Nanobody variants against Campylobacter dihydroneopterin aldolase

The target is dihydroneopterin aldolase from Campylobacter: MQEFKLKIKDLEFETIIGILDFEREKKQRIVLNAEFLYEFSEEILDYRLLREFLLQAFDKNFDTLENALVYFQEHIPKNFKNITYFHIELSKTQIFKDCLVSVSLEYKR

The starting binder is a nanobody (VHH): QLQLVESGGGLVQAGGSMRLSCAASRNIALFNVGWHRQAPGKQRELVAKIIFDLEVYADSVKGRFTISRDNTKNTVYLQMNSLKVEDTAVYYCAAIDFDDGRLYWGQGTQVTVSS

The site is mostly helical. Target residues L49, F53, A57 and Y71, with the loop residue F80, offer nonpolar surface among the polar and charged R48, E52, Q56, D59, K60, H75, K78 and N79. The starting nanobody meets it mainly through CDR2, with help from F31 in CDR1 and F98 in CDR3. Numbering is sequential along each chain and follows no antibody scheme.

Every structure and every change in binding here comes from computation, not measurement. Each mutant is made from the running best and compared with it.

Mutant 1. In this model, F52L appears to leave the nanobody far better at binding. The CDR2 leucine touches the same target residues as the phenylalanine: L49, F53, N79 and F80. Binder I51 now also reaches target L49 and F53, and binder N32 hydrogen-bonds to target E52, which suggests that the smaller side chain lets its neighbours settle closer. The swap is carried forward.

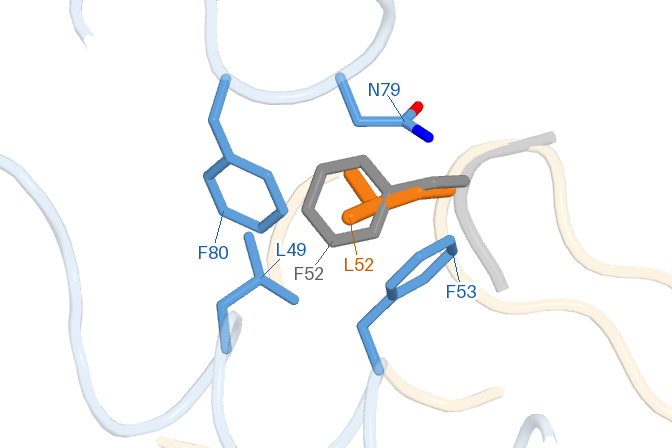
F52L beside target L49, F53, N79 and F80, with the old side chain gray, the new one orange and the target's residues blue. The close-ups each come from a single predicted structure, whose polar contacts are dashed; the text follows the consensus of the predictions, so the two can differ.

Mutant 2. Grafting F98L onto the running best leaves its predicted grip about the same. The CDR3 phenylalanine lies against target L49 and E52 and makes a backbone hydrogen bond to R48. Leucine simply rests on target R48 and L49, apparently a fair exchange. The binder keeps F98.

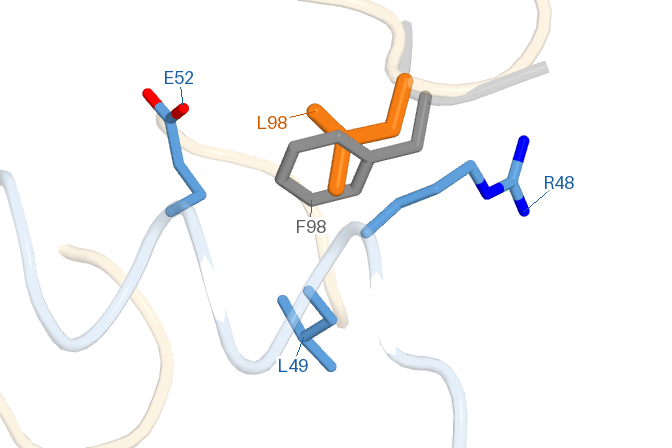
F98L with target R48, L49 and E52.

Mutant 3. What K49D does to computed binding is reduce it greatly. The CDR2 lysine hydrogen-bonds to target Q56 and forms a salt bridge with D59, whereas the mutant cannot be placed reliably. A carboxylate facing another carboxylate probably turns attraction into repulsion. The lysine stays.

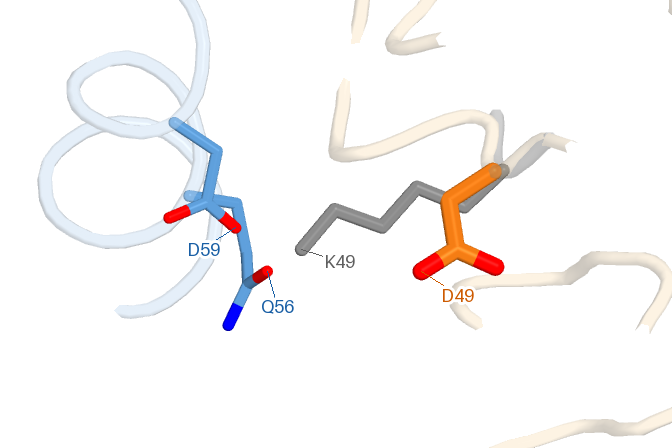
K49D laid onto the earlier design's pose, with target Q56 and D59.

Mutant 4. The L52Y/D53R variant is predicted to be a far weaker binder than the running best. Binder L52 occupies the nonpolar patch, and its CDR2 neighbour D53 hydrogen-bonds to target H75 and N79. With both enlarged, no convincing complex emerges. Crowding or the reversed charge could be responsible, and neither swap is kept.

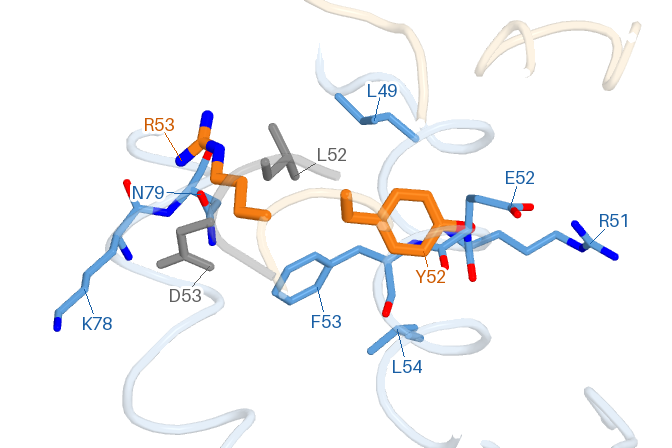
L52Y/D53R laid onto the earlier design's pose, with target L49, R51, E52, F53, L54, K78 and N79.

Mutant 5. Against the target, the L54F form is expected to perform far worse than the running best. This CDR2 leucine nestles among target F53, Q56, A57, K60 and Y71. The mutant has no dependable pose, perhaps because a rigid ring fits that space poorly, and it is set aside.

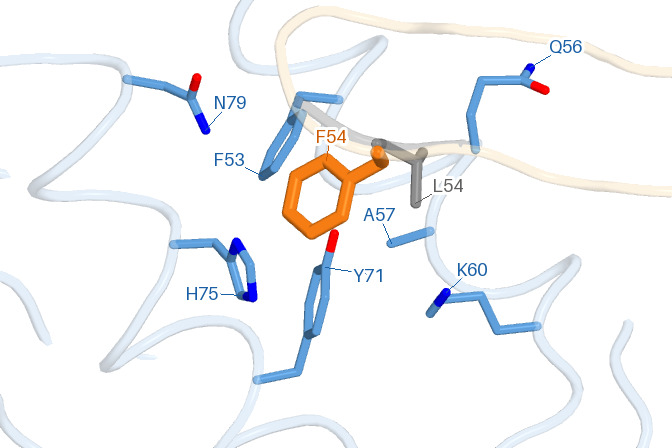
L54F laid onto the earlier design's pose, with target F53, Q56, A57, K60, Y71, H75 and N79.

Mutant 6. In this model, D53Y appears to leave the nanobody much worse at binding. Tyrosine replaces the compact carboxylate that bonds to target H75 and N79, and the binder's placement becomes uncertain. Its hydroxyl can hydrogen-bond too, but probably lies too far out to substitute. The aspartate stays.

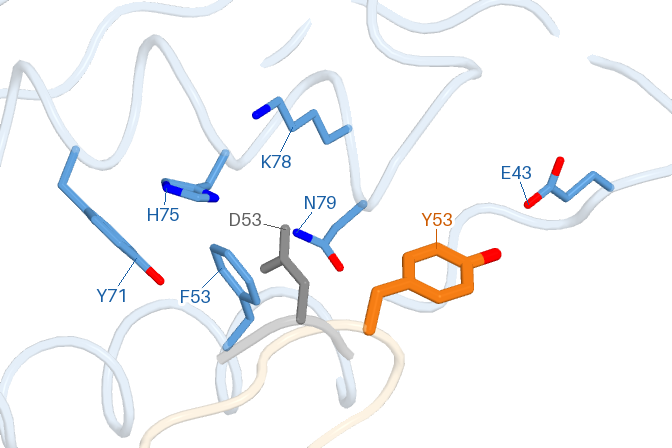
D53Y with target E43, F53, Y71, H75, K78 and N79.

Mutant 7. Grafting L52F/L54Q onto the running best greatly loosens its predicted grip. Glutamine trades the leucine's broad packing for a hydrogen bond to target H75, and the pose shifts. Binder I28 and F31 reach target L49, but binder N32 and K49 lose their hydrogen bonds to target E52 and Q56. Restoring phenylalanine undoes the gain of mutant 1, so the glutamine's share is unclear. Both swaps are dropped.

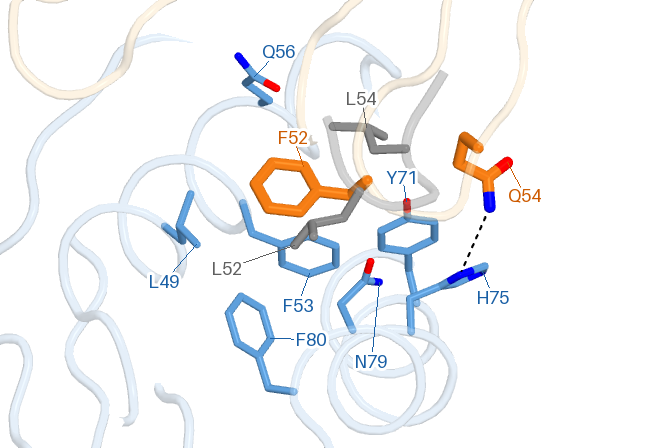
L52F/L54Q with target L49, F53, Q56, Y71, H75, N79 and F80.

Mutant 8. The computed effect of L54V/G101A is a large reduction in binding. Valine may be too short to fill the leucine's place between target F53 and Y71. Binder G101 in CDR3 makes no lasting contact, though alanine could restrict the loop's shape. No reliable pose results, the causes cannot be separated, and the pair is discarded.

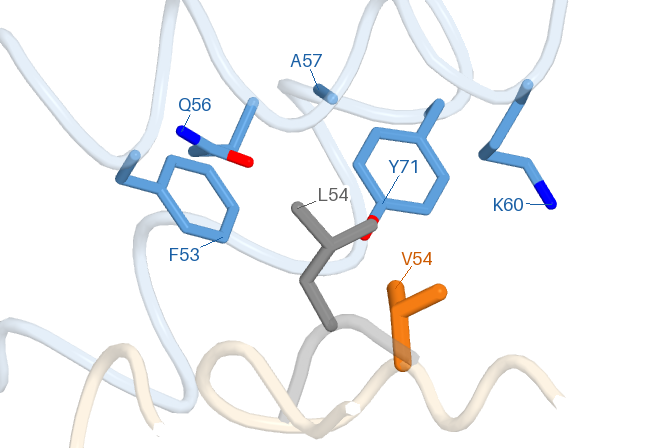
L54V with target F53, Q56, A57, K60 and Y71.

Mutant 9. The I51L variant is predicted to be a stronger binder than the running best. This CDR2 position keeps target L49 and E52 but lets go of F53. The hydrogen bond from binder N32 moves from target E52 to Q56, while binder K49 and F98 lose theirs to target Q56 and R48. These contacts do not readily explain the gain. The swap is carried forward.

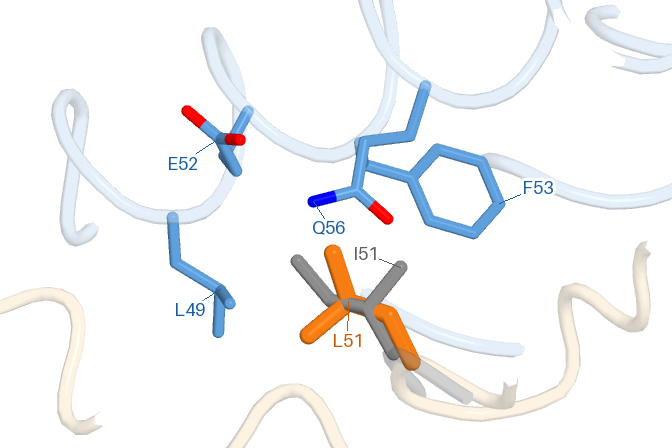
I51L with target L49, E52, F53 and Q56.

Mutant 10. The F98W form is expected to perform on a par with the running best. Where phenylalanine touches only target L49, tryptophan also covers R48 and E52 and hydrogen-bonds to D46. Binder K49 regains its bond to target Q56, but other polar links go, including the salt bridge from binder D99 to target R48. Gains and losses may cancel, and F98 stays.

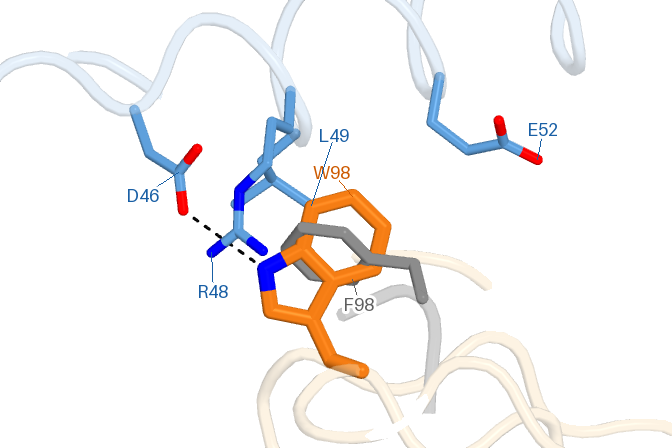
F98W with target D46, R48, L49 and E52.

Mutant 11. In this model, D53I appears to leave the nanobody far worse at binding. An isoleucine side chain cannot make the aspartate's hydrogen bonds to target H75 and N79, and no trustworthy complex forms. Together with the tyrosine result, this suggests a need for a small polar group. The swap is dropped.

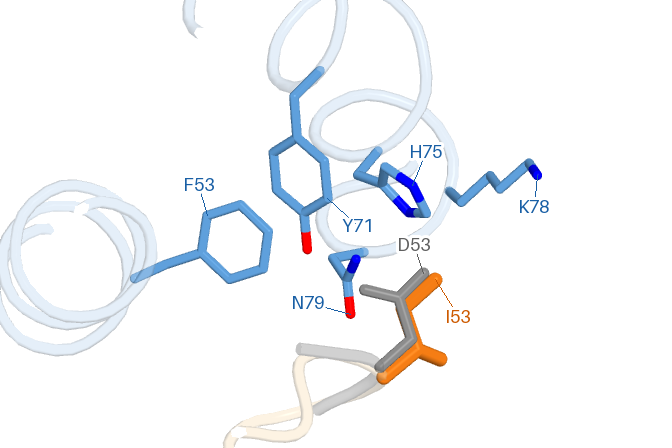
D53I with target F53, Y71, H75, K78 and N79.

Mutant 12. Grafting D53I/D99N onto the running best sharply loosens its modelled grip. Besides removing the carboxylate that meets target H75 and N79, it neutralizes the CDR3 partner of target R48, and the pose is again uncertain. D53I suffices for a large loss, so little can be learned about D99N. Neither is kept.

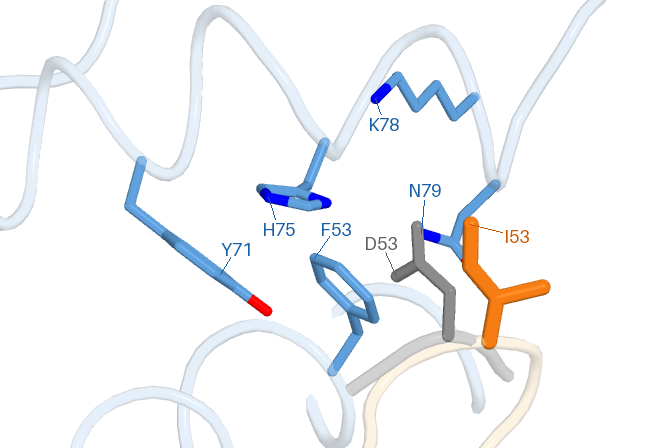
D53I with target F53, Y71, H75, K78 and N79.

Mutant 13. What N32V/I96Y does to predicted binding is improve it. In CDR1, valine rests against target Q56 where asparagine made a hydrogen bond. In CDR3, tyrosine grazes target E52 where isoleucine had no steady partner. Binder K49 recovers its bond to target Q56, perhaps because the asparagine no longer competes, and binder L30 and L51 gain target L49 and F53, respectively. The credit belongs to the pair, and both are carried forward.

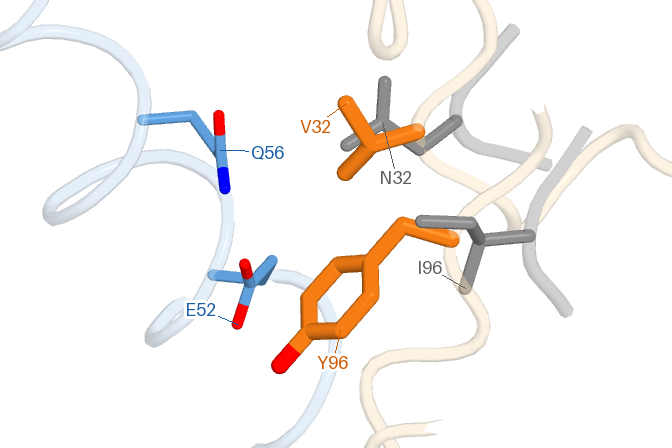
N32V/I96Y with target E52 and Q56.

Mutant 14. The L54F/Y96K variant is computed to be a far weaker binder than the running best. Phenylalanine keeps most of the leucine's partners but loses target Y71, and lysine finds no stable contact. Binder L30, E55 and V56 also part from target L49, K60 and D59, respectively, suggesting a disturbance that spreads across the interface. Both swaps are dropped.

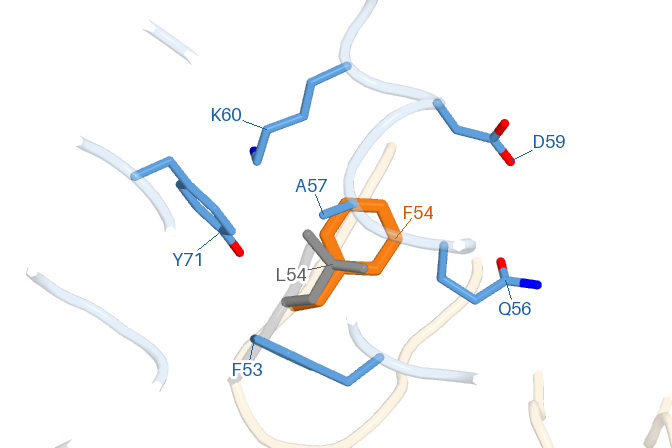
L54F with target F53, Q56, A57, D59, K60 and Y71.

Mutant 15. The Y96H form is predicted to perform about as well as the running best. Histidine gives up the tyrosine's faint touch on target E52, and binder L51 loses target L49. That faint touch therefore seems to matter little, although Y96 is retained.

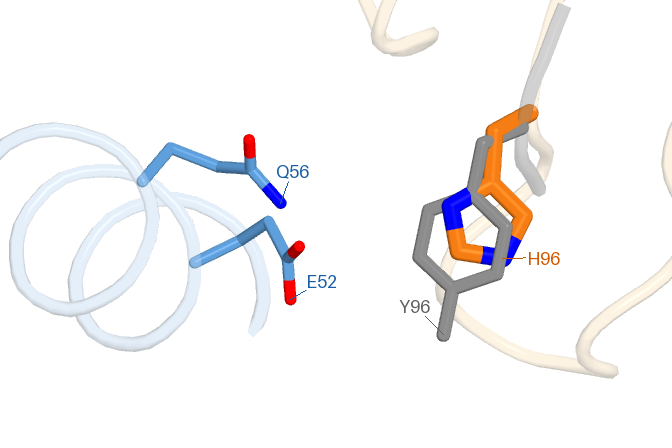
Y96H with target E52 and Q56.

Mutant 16. In this model, V56S/D99R appears to leave the nanobody far worse at binding. The CDR2 valine leans on target D59, whereas serine only brushes Q56 and D59. Arginine still touches target R48, but puts a like charge in place of the salt bridge. Both changes plausibly contribute, and neither is kept.

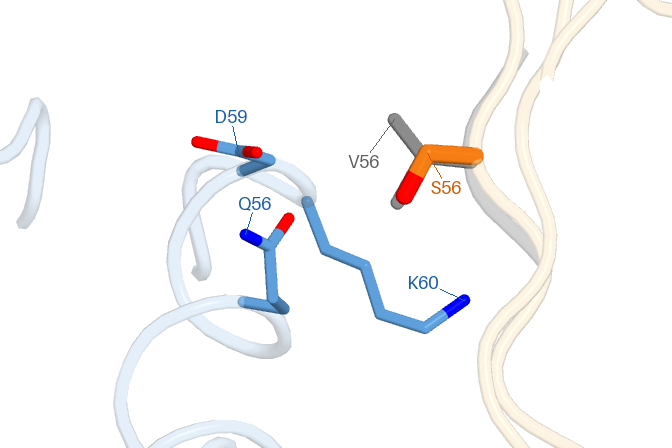
V56S with target Q56, D59 and K60.

Mutant 17. Grafting L54F alone onto the running best loosens its predicted grip. The ring again keeps target F53, Q56, A57 and K60 but misses Y71, so shape seems to count for more than bulk. The loss is milder than in mutant 14, implying that Y96K adds to the damage there. The leucine stays.

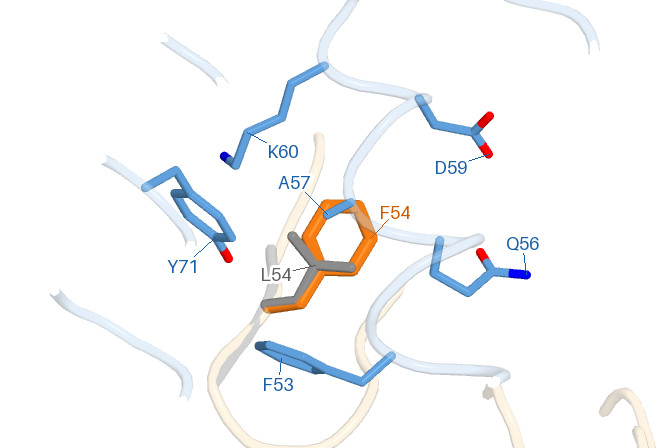
L54F with target F53, Q56, A57, D59, K60 and Y71.

Mutant 18. The computed effect of V32L/V56S is to reduce binding. Leucine, though larger than valine, only skims target Q56, while serine adds a hydrogen bond to target D59. Binder D53 loses its packing on target H75 and its backbone bond to N79, and binder D99 nears the like-charged target D46. The new bond apparently cannot offset these costs, and the pair is discarded.

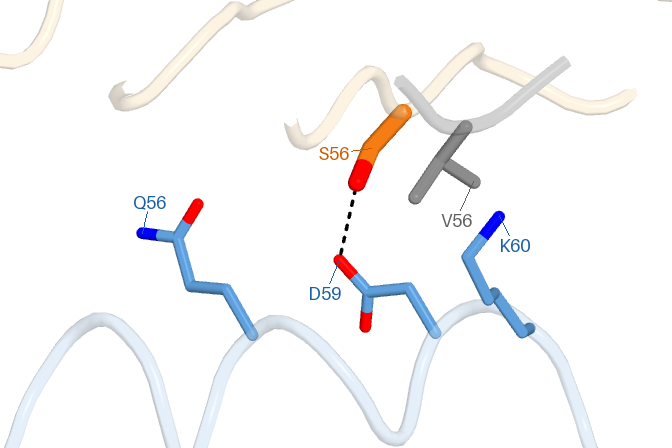
V56S with target Q56, D59 and K60.

Mutant 19. The V32Q variant is predicted to be a weaker binder than the running best. Glutamine hydrogen-bonds to target Q56 where valine packs, but binder L30, L51 and F98 lose their packing on target L49, F53 and R48, respectively. A compact nonpolar residue here probably lets the surrounding surfaces close more snugly. The valine stays.

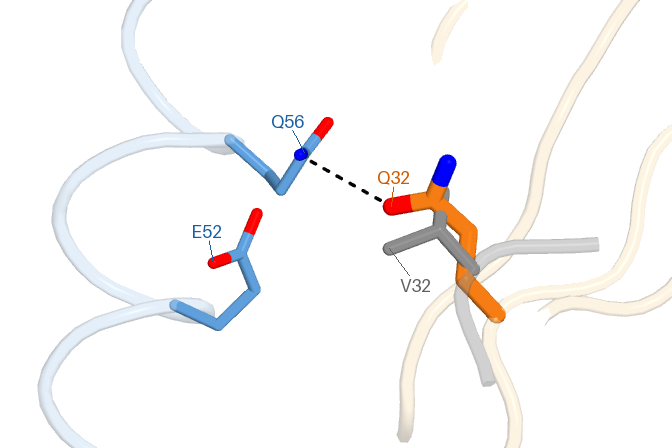
V32Q with target E52 and Q56.

The best design overall is mutant 13, which carries N32V/I51L/F52L/I96Y relative to the start. It is predicted to bind far better than the starting nanobody, and its interface is modelled with confidence.

Its sequence is: QLQLVESGGGLVQAGGSMRLSCAASRNIALFVVGWHRQAPGKQRELVAKILLDLEVYADSVKGRFTISRDNTKNTVYLQMNSLKVEDTAVYYCAAYDFDDGRLYWGQGTQVTVSS

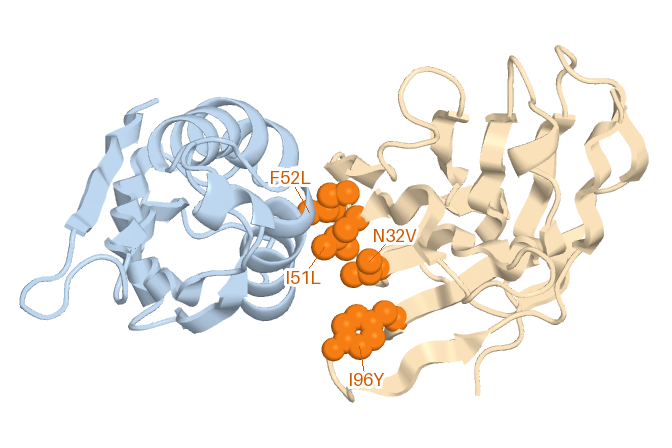
The whole final complex, with the target pale blue, the binder pale orange and the side chains that differ from the start as orange spheres.

The predictions favor a binder whose CDR2 carries the interface with aliphatic side chains. Leucines at binder positions 51 and 52 cover the patch around target L49 and F53, and a leucine at 54 reaches from target F53 to Y71. Phenylalanine fares worse at both 52 and 54, so larger does not mean better here.

Around this core, they favor matched polar partners: binder D53 for target H75 and N79, and binder K49 for target Q56 and D59. Binder D99 opposite target R48 and binder V56 against target D59 also look worth keeping, although that evidence comes only from paired swaps. Binder position 32 does best with valine among the designs compared. Position 98 tolerates leucine or tryptophan in place of phenylalanine, and position 96 accepts tyrosine or histidine.

The predictions disfavor like charges facing target D59 or R48, bulky or nonpolar replacements for binder D53, and new hydrogen bonds that come at the expense of the surrounding packing.